Design review of an antibody Fv against toxin HicA

The starting design was an antibody Fv modelled against toxin HicA from Eubacteriales. It sat mainly through its heavy-chain loops, across the target's first helix and acidic C-terminal tail. All structures and outcomes here were computed, and none rests on a binding measurement.

Target sequence: MSTFIKFLLRLCRGPISNDISFDDMSRFLKSIGCSMRKKSGGSHRHFKHPDYEKTITLMENTAIRRYQINDVRELLEHLDMCPEEEE

Starting design, numbered sequentially along each chain: VH: QVQLVQSGGEVKKPGASVKVSCKASGYRYAPLYISWVRQAPGQGLEWMGWIDLIRNEIKYAQKVQGRVSMTIDTHTSTANMELRSLRSDDTAVYYCAKELRRYSSSGKRIYTAVWGQGTTVTVSS VL: DVVMTQSPLSLPVTLGQPASISCRSSQSLVPSKRKQGLSWFQQRPGQSPRRLIYKHSNRDSGVPDRFSGSGSGTDFTLKISRVEAEDVGVYYCMQETQFPFTFGGGTKVEIK

This is the structural model for those sequences.
Amino acid sequence: MSTFIKFLLRLCRGPISNDISFDDMSRFLKSIGCSMRKKSGGSHRHFKHPDYEKTITLMENTAIRRYQINDVRELLEHLDMCPEEEE
Amino acid sequence: QVQLVQSGGEVKKPGASVKVSCKASGYRYAPLYISWVRQAPGQGLEWMGWIDLIRNEIKYAQKVQGRVSMTIDTHTSTANMELRSLRSDDTAVYYCAKELRRYSSSGKRIYTAVWGQGTTVTVSS
Amino acid sequence: DVVMTQSPLSLPVTLGQPASISCRSSQSLVPSKRKQGLSWFQQRPGQSPRRLIYKHSNRDSGVPDRFSGSGSGTDFTLKISRVEAEDVGVYYCMQETQFPFTFGGGTKVEIK
Repeated sequence: MSTFIKFLLRLCRGPISNDISFDDMSRFLKSIGCSMRKKSGGSHRHFKHPDYEKTITLMENTAIRRYQINDVRELLEHLDMCPEEEE
Repeated sequence: QVQLVQSGGEVKKPGASVKVSCKASGYRYAPLYISWVRQAPGQGLEWMGWIDLIRNEIKYAQKVQGRVSMTIDTHTSTANMELRSLRSDDTAVYYCAKELRRYSSSGKRIYTAVWGQGTTVTVSS
Repeated sequence: DVVMTQSPLSLPVTLGQPASISCRSSQSLVPSKRKQGLSWFQQRPGQSPRRLIYKHSNRDSGVPDRFSGSGSGTDFTLKISRVEAEDVGVYYCMQETQFPFTFGGGTKVEIK
């Protein structure tokens, strides 16, 4: 199972982790087609997917918070990237 | 909106190989699972196989077992089906297909199937 | 392998009238979250197949409500309540319960 698939499944399923780094999440979001933008010199980073209306906002150099993981999970569900749970 | 776009038609001689590609559009990622179906001229649909990256599962129809390989490249968002040792009875239109699974605003699961446009493979001497 | 037998092979219909297509399986079909059991497909002339029905009786998104599926076990039916000109084509059932997945032989629907 590839690193991409393992990370995807971690985001789609199970308990929300508090050890996902900005760099790992940023790399993942870019790999699925998001573009990143900075607003001025702050730590906020905005990720936009061409097939999704909402913007994902993360903070550079901090761990990803629970609500941000939920925002990414919503994006993944919209893109049909989260597999159904088995019976 | 998701579309599956397949590679162009090919003419091959018996014994050769063919590789049919299938690329997802509308989502910027490879399909995580894909089915392949073919249809010989004037005939019905025939399931060829399935690849599912999540479950690490590949299944082929017996008729093509040993001659077919199915892969998905997540970096290029492309599924590929290769059929080797071609015979004249492999002449067909080859389709890729995938199921989309979504949730309604009420949480109800909604399913839609998406098919590629088809790739004609002609095997003749 | 599960054998899928469709009837009739050819179905001439009158516009505005109902149509019914039968599909029988050699084994009982049980859908699950991952496997659809029995599905129905339409293939218009010169086009790719289009799924109409999944898990015996559920319409795919965007499929008109004049299409309905029914049945369980080994006997399944696709109904078109009022045939329209655009419904011309070949209809296939398919079992997705066990590998290899198998199609019925098809039913050609044409306007008389």

Heavy-chain Tyr29, Leu32 and Ile54 covered a hydrophobic patch formed by target Ile5, Leu8, Leu9, Leu79, Met81 and Pro83. Heavy-chain Arg101 and Arg109 made salt bridges with target Glu84, as heavy-chain Arg55 did with target Glu86. Light-chain Lys33 met the target's terminal Glu87.

Heavy-chain Leu32Lys and Arg102Lys together were predicted to weaken binding. Leu32 had rested against target Leu8 and Met81, while Arg102 had no stable contact. The mutant could not be placed reliably, but putting a charge into a hydrophobic patch seemed the likelier cost.

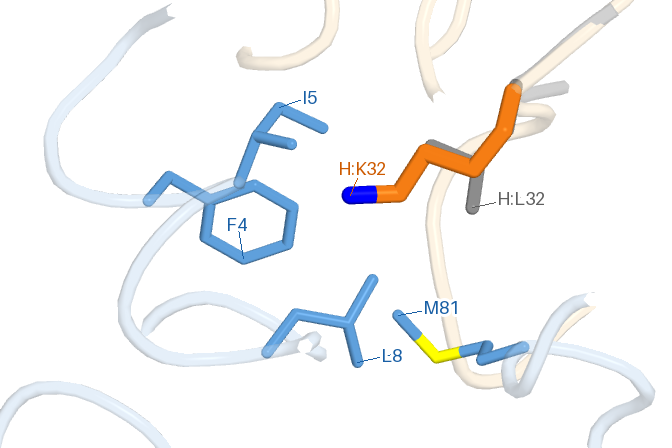
Heavy-chain Leu32Lys laid onto the earlier pose near target Leu8 and Met81, with the old side chain gray, the new one orange and target residues blue. Only one of the repeated predictions is pictured each time, with dashes for its possible hydrogen bonds; some don't hold up in repeat predictions, and the text doesn't count them.

Heavy-chain Arg28His and Glu99Lys, with light-chain Lys33Glu, left predicted binding about the same. Where Arg28 had only grazed the target, His28 hydrogen-bonded to target Asp51 and lay against target Leu79. Light-chain position 33 lost its hold on target Glu87, so gains and losses may have cancelled. The starting design remained the baseline.

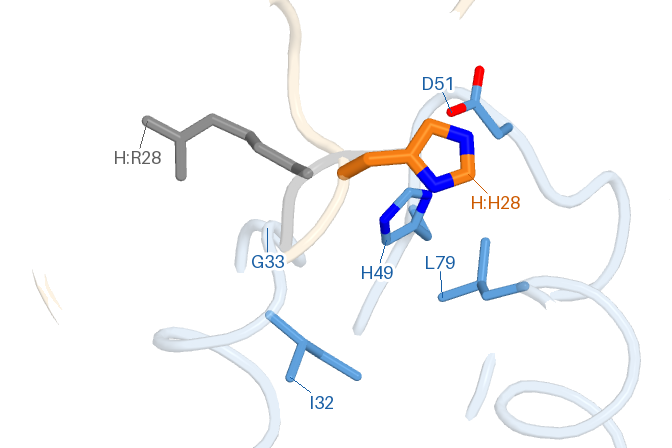
Heavy-chain Arg28His with target Ile32, His49, Asp51 and Leu79.

The heavy-chain Ile54Tyr, Asn56Asp and Ser104Asp mutant was a better predicted binder and became the baseline. In CDR-H2, Tyr54 kept the isoleucine's contacts with target Leu9 and Pro83, traded target Ile5 for Met81, and hydrogen-bonded to the Met81 backbone. Tyrosine offers both a ring for packing and a hydroxyl for exposed backbone. Neither aspartate made a steady contact, which pointed to Tyr54 without isolating its effect.

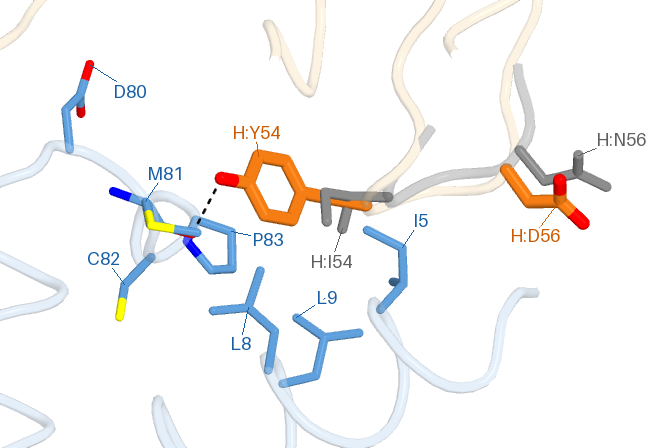
Heavy-chain Ile54Tyr and Asn56Asp with target Ile5, Leu9, Met81 and Pro83.

Heavy-chain Tyr54Glu alone was predicted to bind far worse. No dependable pose emerged. A carboxylate was probably a poor replacement for the ring among target Leu9, Met81 and Pro83, particularly so near the acidic tail.

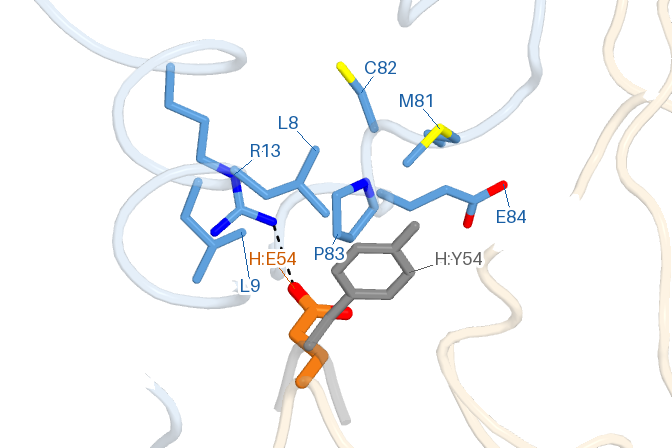
Heavy-chain Tyr54Glu with target Leu9, Met81, Pro83 and Glu84.

Heavy-chain Leu53Pro, Tyr54Leu and Arg101Lys came out behind in the prediction. Leu53 had touched target Ile5, Tyr54 had bonded to the target Met81 backbone, and Arg101 had paired with target Asp80 and Glu84. Leucine cannot supply the tyrosine's hydrogen bond, and proline may have distorted CDR-H2, but the pose was too uncertain to tell.

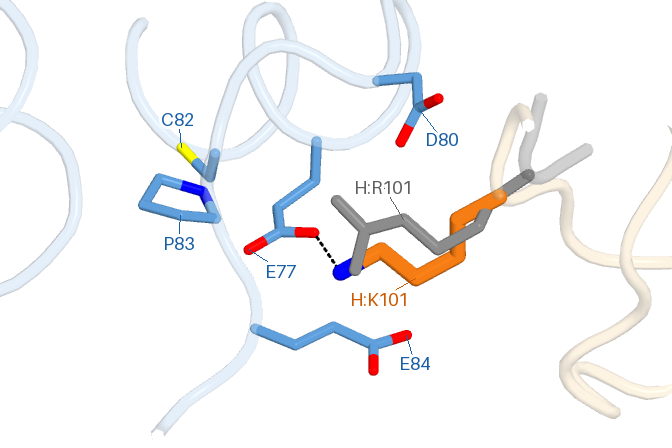
Heavy-chain Arg101Lys with target Glu77, Asp80 and Glu84.

Heavy-chain Arg101Phe gave a poorer predicted binder, with no reliable placement. Besides its salt bridges, this CDR-H3 arginine had hydrogen-bonded to the backbone of target Cys82. A phenyl ring can do neither, which probably explained the loss.

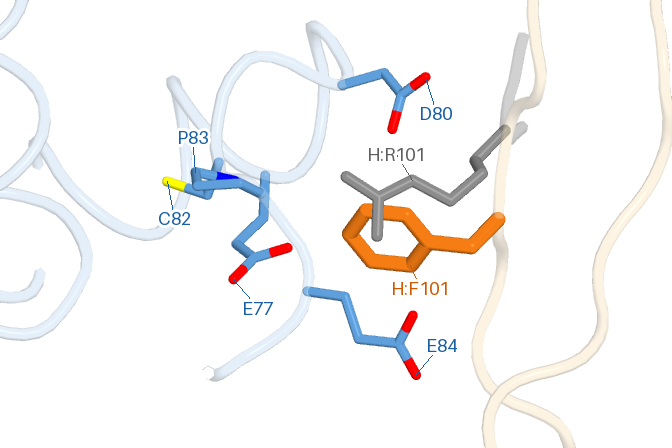
Heavy-chain Arg101Phe with target Asp80, Cys82 and Glu84.

Heavy-chain Arg101Lys on its own came out about level in the prediction, and the baseline kept arginine. Lysine preserved the bond to target Cys82 and formed salt bridges with target Glu77 and Asp80 in place of Asp80 and Glu84. Either positive side chain apparently served, suggesting that the earlier mutant containing Arg101Lys had suffered from its CDR-H2 substitutions.

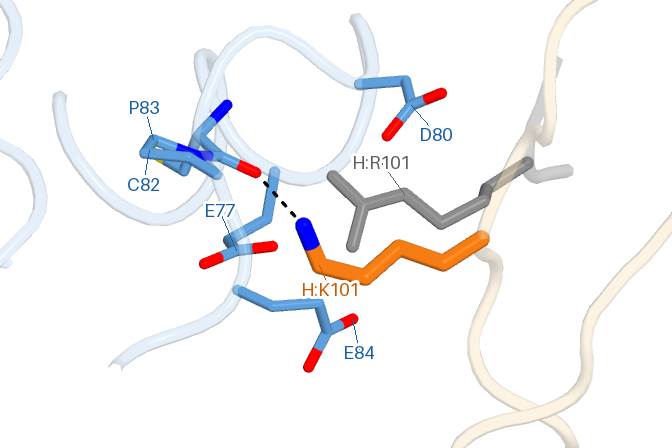
Heavy-chain Arg101Lys with target Glu77, Asp80, Cys82 and Glu84.

Heavy-chain Tyr27Phe, Tyr29Asp and Arg101Leu were predicted to weaken binding greatly. Tyr27 had only brushed target Asp51, but Tyr29 had lain along target Leu79, Asp80 and Met81. The new contacts could not be established. Adding an acid near target Asp80 while removing its basic partner plausibly worked against this negative surface.

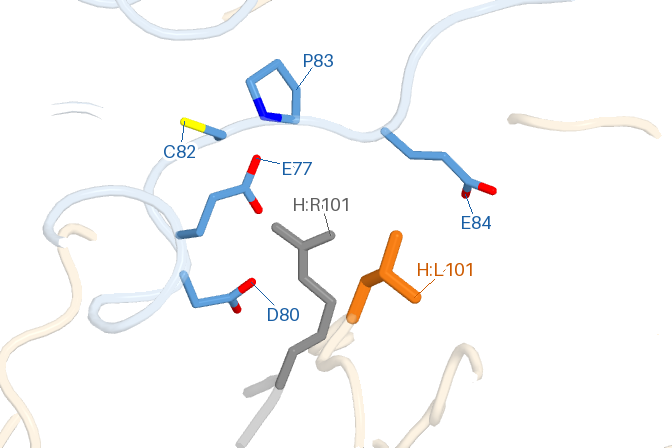
Heavy-chain Arg101Leu with target Glu77, Asp80 and Glu84.

Heavy-chain Pro31Leu and Tyr103Asn came out ahead in the prediction and were carried forward. Tyr103 had skimmed target Glu77, and neither Pro31 nor the new residues held a steady contact, so direct interactions did not explain the gain. Heavy-chain Tyr27 picked up target His49 and Leu79, while heavy-chain Tyr29 released target Leu79 and Met81. Removing the proline may have let CDR-H1 settle differently.

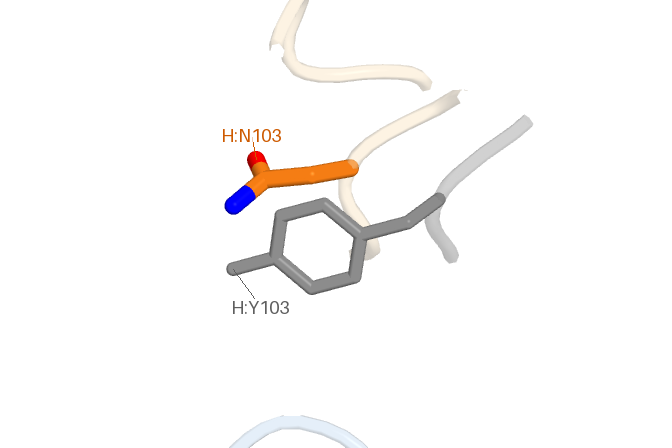
Heavy-chain Tyr103Asn, with the old binder laid onto the new pose and no target residue near enough to draw.

Heavy-chain Leu100Ser and Arg102Tyr, with light-chain His56Asn, were predicted to strengthen binding and joined the baseline. Ser100 hydrogen-bonded to target Asp80, which the leucine had scarcely reached, and Tyr102 lay against the same aspartate where the arginine had had no stable contact. The backbone of heavy-chain Asn103 gained bonds to target Glu77 and His78, although heavy-chain Arg109 lost its salt bridge to target Glu84. Light-chain position 56 stayed out of the interface, so a closer CDR-H3 fit was the likely reason.

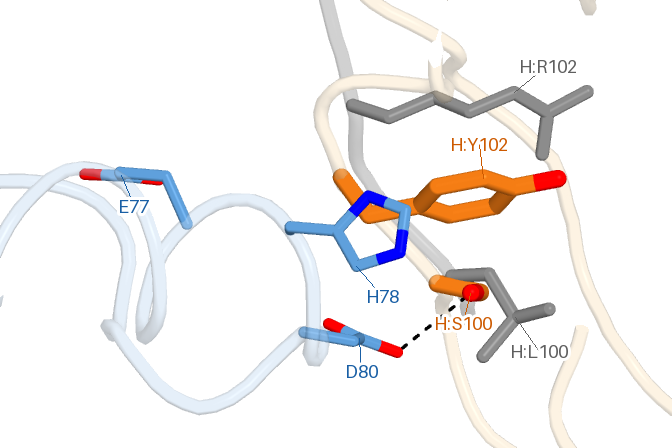
Heavy-chain Arg102Tyr and Leu100Ser with target Glu77, His78 and Asp80.

Heavy-chain Tyr33Asn was predicted to bind better and was kept. Neither side chain engaged the target steadily, so the effect was presumably indirect. Heavy-chain Tyr27 moved from target His49 and Leu79 to target Gly33, and heavy-chain Arg28 came against target Ser31. The smaller residue may have given CDR-H1 room to shift.

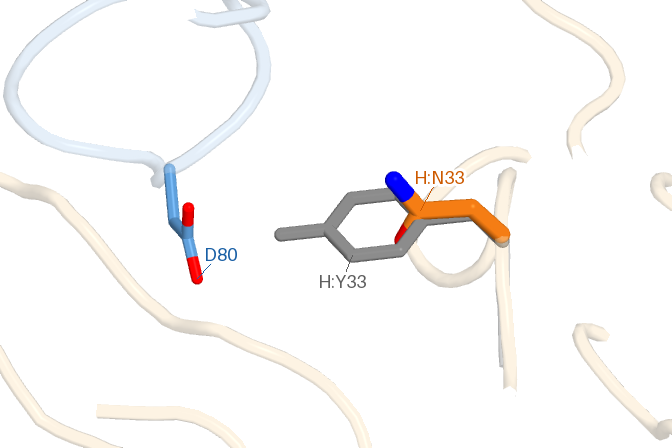
Heavy-chain Tyr33Asn with target Asp80.

Light-chain Arg34Gly made little difference to predicted binding and was not adopted. The arginine had only a glancing contact with target Glu86, and glycine had no steady one, consistent with a peripheral position.

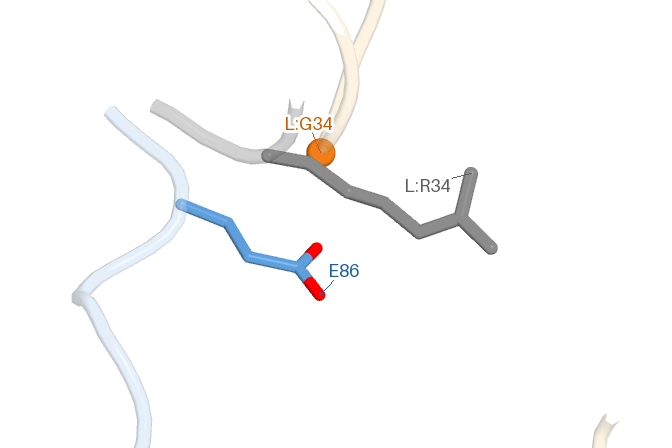
Light-chain Arg34Gly with target Glu86.

The heavy-chain Leu53Tyr, Arg101Gln and Arg109Leu mutant was a far poorer predicted binder. Tyr53 sat against target Ile5, and Gln101 retained the baseline's contacts with target Asp80 and Glu84, but Leu109 lost the arginine's salt bridge to target Glu77. Removing two positive charges beside an acidic surface probably outweighed the added packing, though the substitutions were not separated.

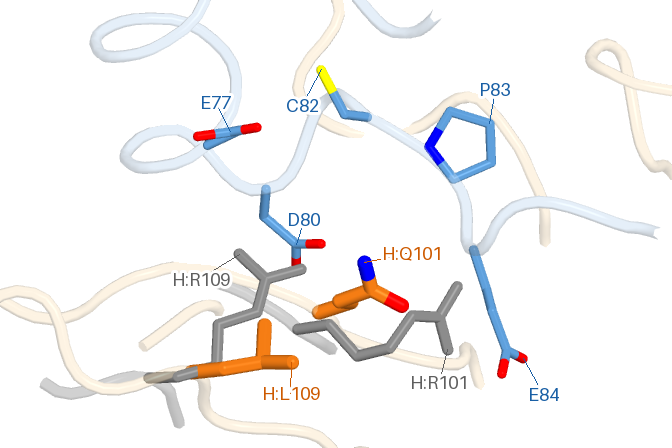
Heavy-chain Arg101Gln and Arg109Leu with target Glu77, Asp80 and Glu84.

Heavy-chain Tyr27Ile, Arg28Asp and Tyr54Leu came out far behind in the prediction, without a trustworthy pose. Tyr27 had covered target Ser31, Ile32 and Gly33, Arg28 had met target Ser31, and Tyr54 had held target Met81 and Pro83. Losing rings from two loops while reversing a charge may have loosened both patches at once.

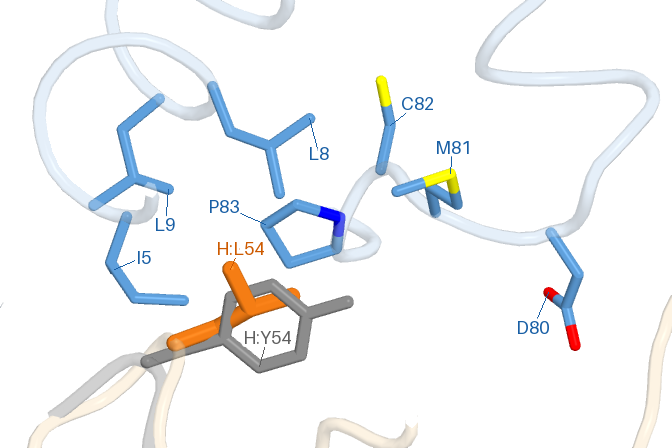
Heavy-chain Tyr54Leu with target Leu9, Met81 and Pro83.

Heavy-chain Tyr27Ile and Tyr29Leu were predicted to weaken binding. Ile27 left the patch around target Ser31 and only grazed target Asp51 and Leu79, while Leu29 lost the tyrosine's packing against target Phe4 and Ser31. The salt bridge from heavy-chain Arg55 to target Glu86 also disappeared. The smaller aliphatic side chains seemed unable to span the surface the rings had covered.

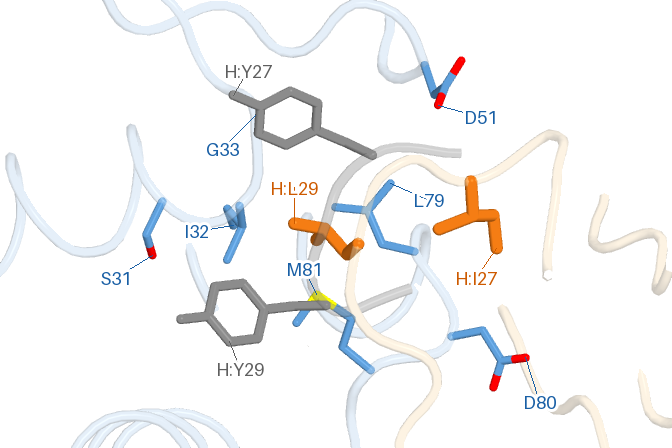
Heavy-chain Tyr27Ile and Tyr29Leu, with the old binder laid onto the new pose, near target Ser31, Ile32, Asp51 and Leu79.

With heavy-chain Tyr29Phe and Asn103Gln and light-chain Lys33Gln, the mutant was predicted to bind far worse. Phe29 and Gln103 reproduced their predecessors' contacts, but light-chain Gln33 lost the lysine's salt bridge and packing with target Glu85. Heavy-chain Tyr27 also slipped off target Ile32 and Gly33, and heavy-chain Arg28 off target Ser31. Either the missing charge or the CDR-H1 shift could have contributed.

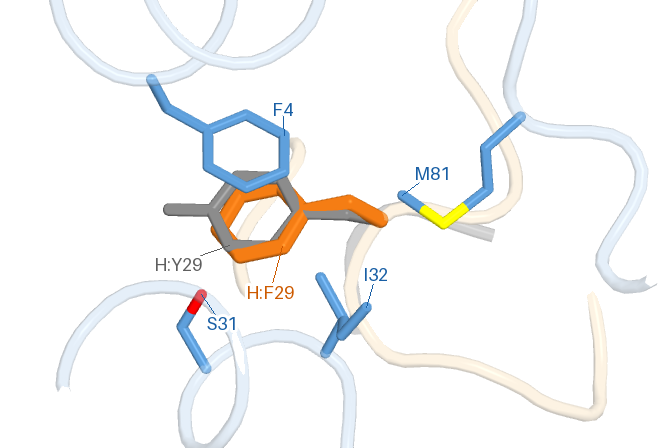
Heavy-chain Tyr29Phe with target Phe4, Ser31, Ile32 and Met81.

The best design was the baseline reached with heavy-chain Tyr33Asn. It also carried heavy-chain Pro31Leu, Ile54Tyr, Asn56Asp, Leu100Ser, Arg102Tyr, Tyr103Asn and Ser104Asp, and light-chain His56Asn. It was a far better predicted binder than the start, with a confidently modelled interface.

Final design: VH: QVQLVQSGGEVKKPGASVKVSCKASGYRYALLNISWVRQAPGQGLEWMGWIDLYRDEIKYAQKVQGRVSMTIDTHTSTANMELRSLRSDDTAVYYCAKESRYNDSSGKRIYTAVWGQGTTVTVSS VL: DVVMTQSPLSLPVTLGQPASISCRSSQSLVPSKRKQGLSWFQQRPGQSPRRLIYKNSNRDSGVPDRFSGSGSGTDFTLKISRVEAEDVGVYYCMQETQFPFTFGGGTKVEIK

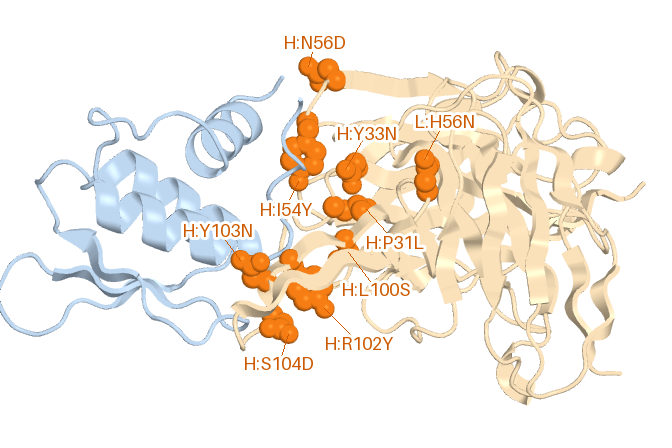
The final complex, with the target pale blue, the binder pale orange and side chains that differ from the start as orange spheres.

Overall, the predictions favored positive side chains facing the target's acidic C-terminal region. In the final model, heavy-chain Arg109, Lys98 and Arg55 paired with target Glu77, Asp80 and Glu86, and light-chain Lys55 and Lys33 with target Glu84 and Glu85, respectively. Heavy-chain position 101 accepted arginine or lysine. Around target Asp80, the favored heavy-chain combination was a small hydrogen-bonding residue at 100 and a tyrosine at 102, with the backbone of 103 bonded to the adjoining target helix.

The predictions also favored heavy-chain tyrosines at 54, against target Met81 and Pro83, and at 27 and 29, around target Ser31 and Phe4, with asparagine preferred to tyrosine at heavy-chain 33. They argued against an acid at heavy-chain 54 or a hydrophobic residue at heavy-chain 101. On the less direct evidence of combined substitutions, they also disfavored a charge at heavy-chain 32, aliphatic replacements for the contacting tyrosines, and removal of the positive charge at heavy-chain 109 or, once it paired with target Glu85, at light-chain 33.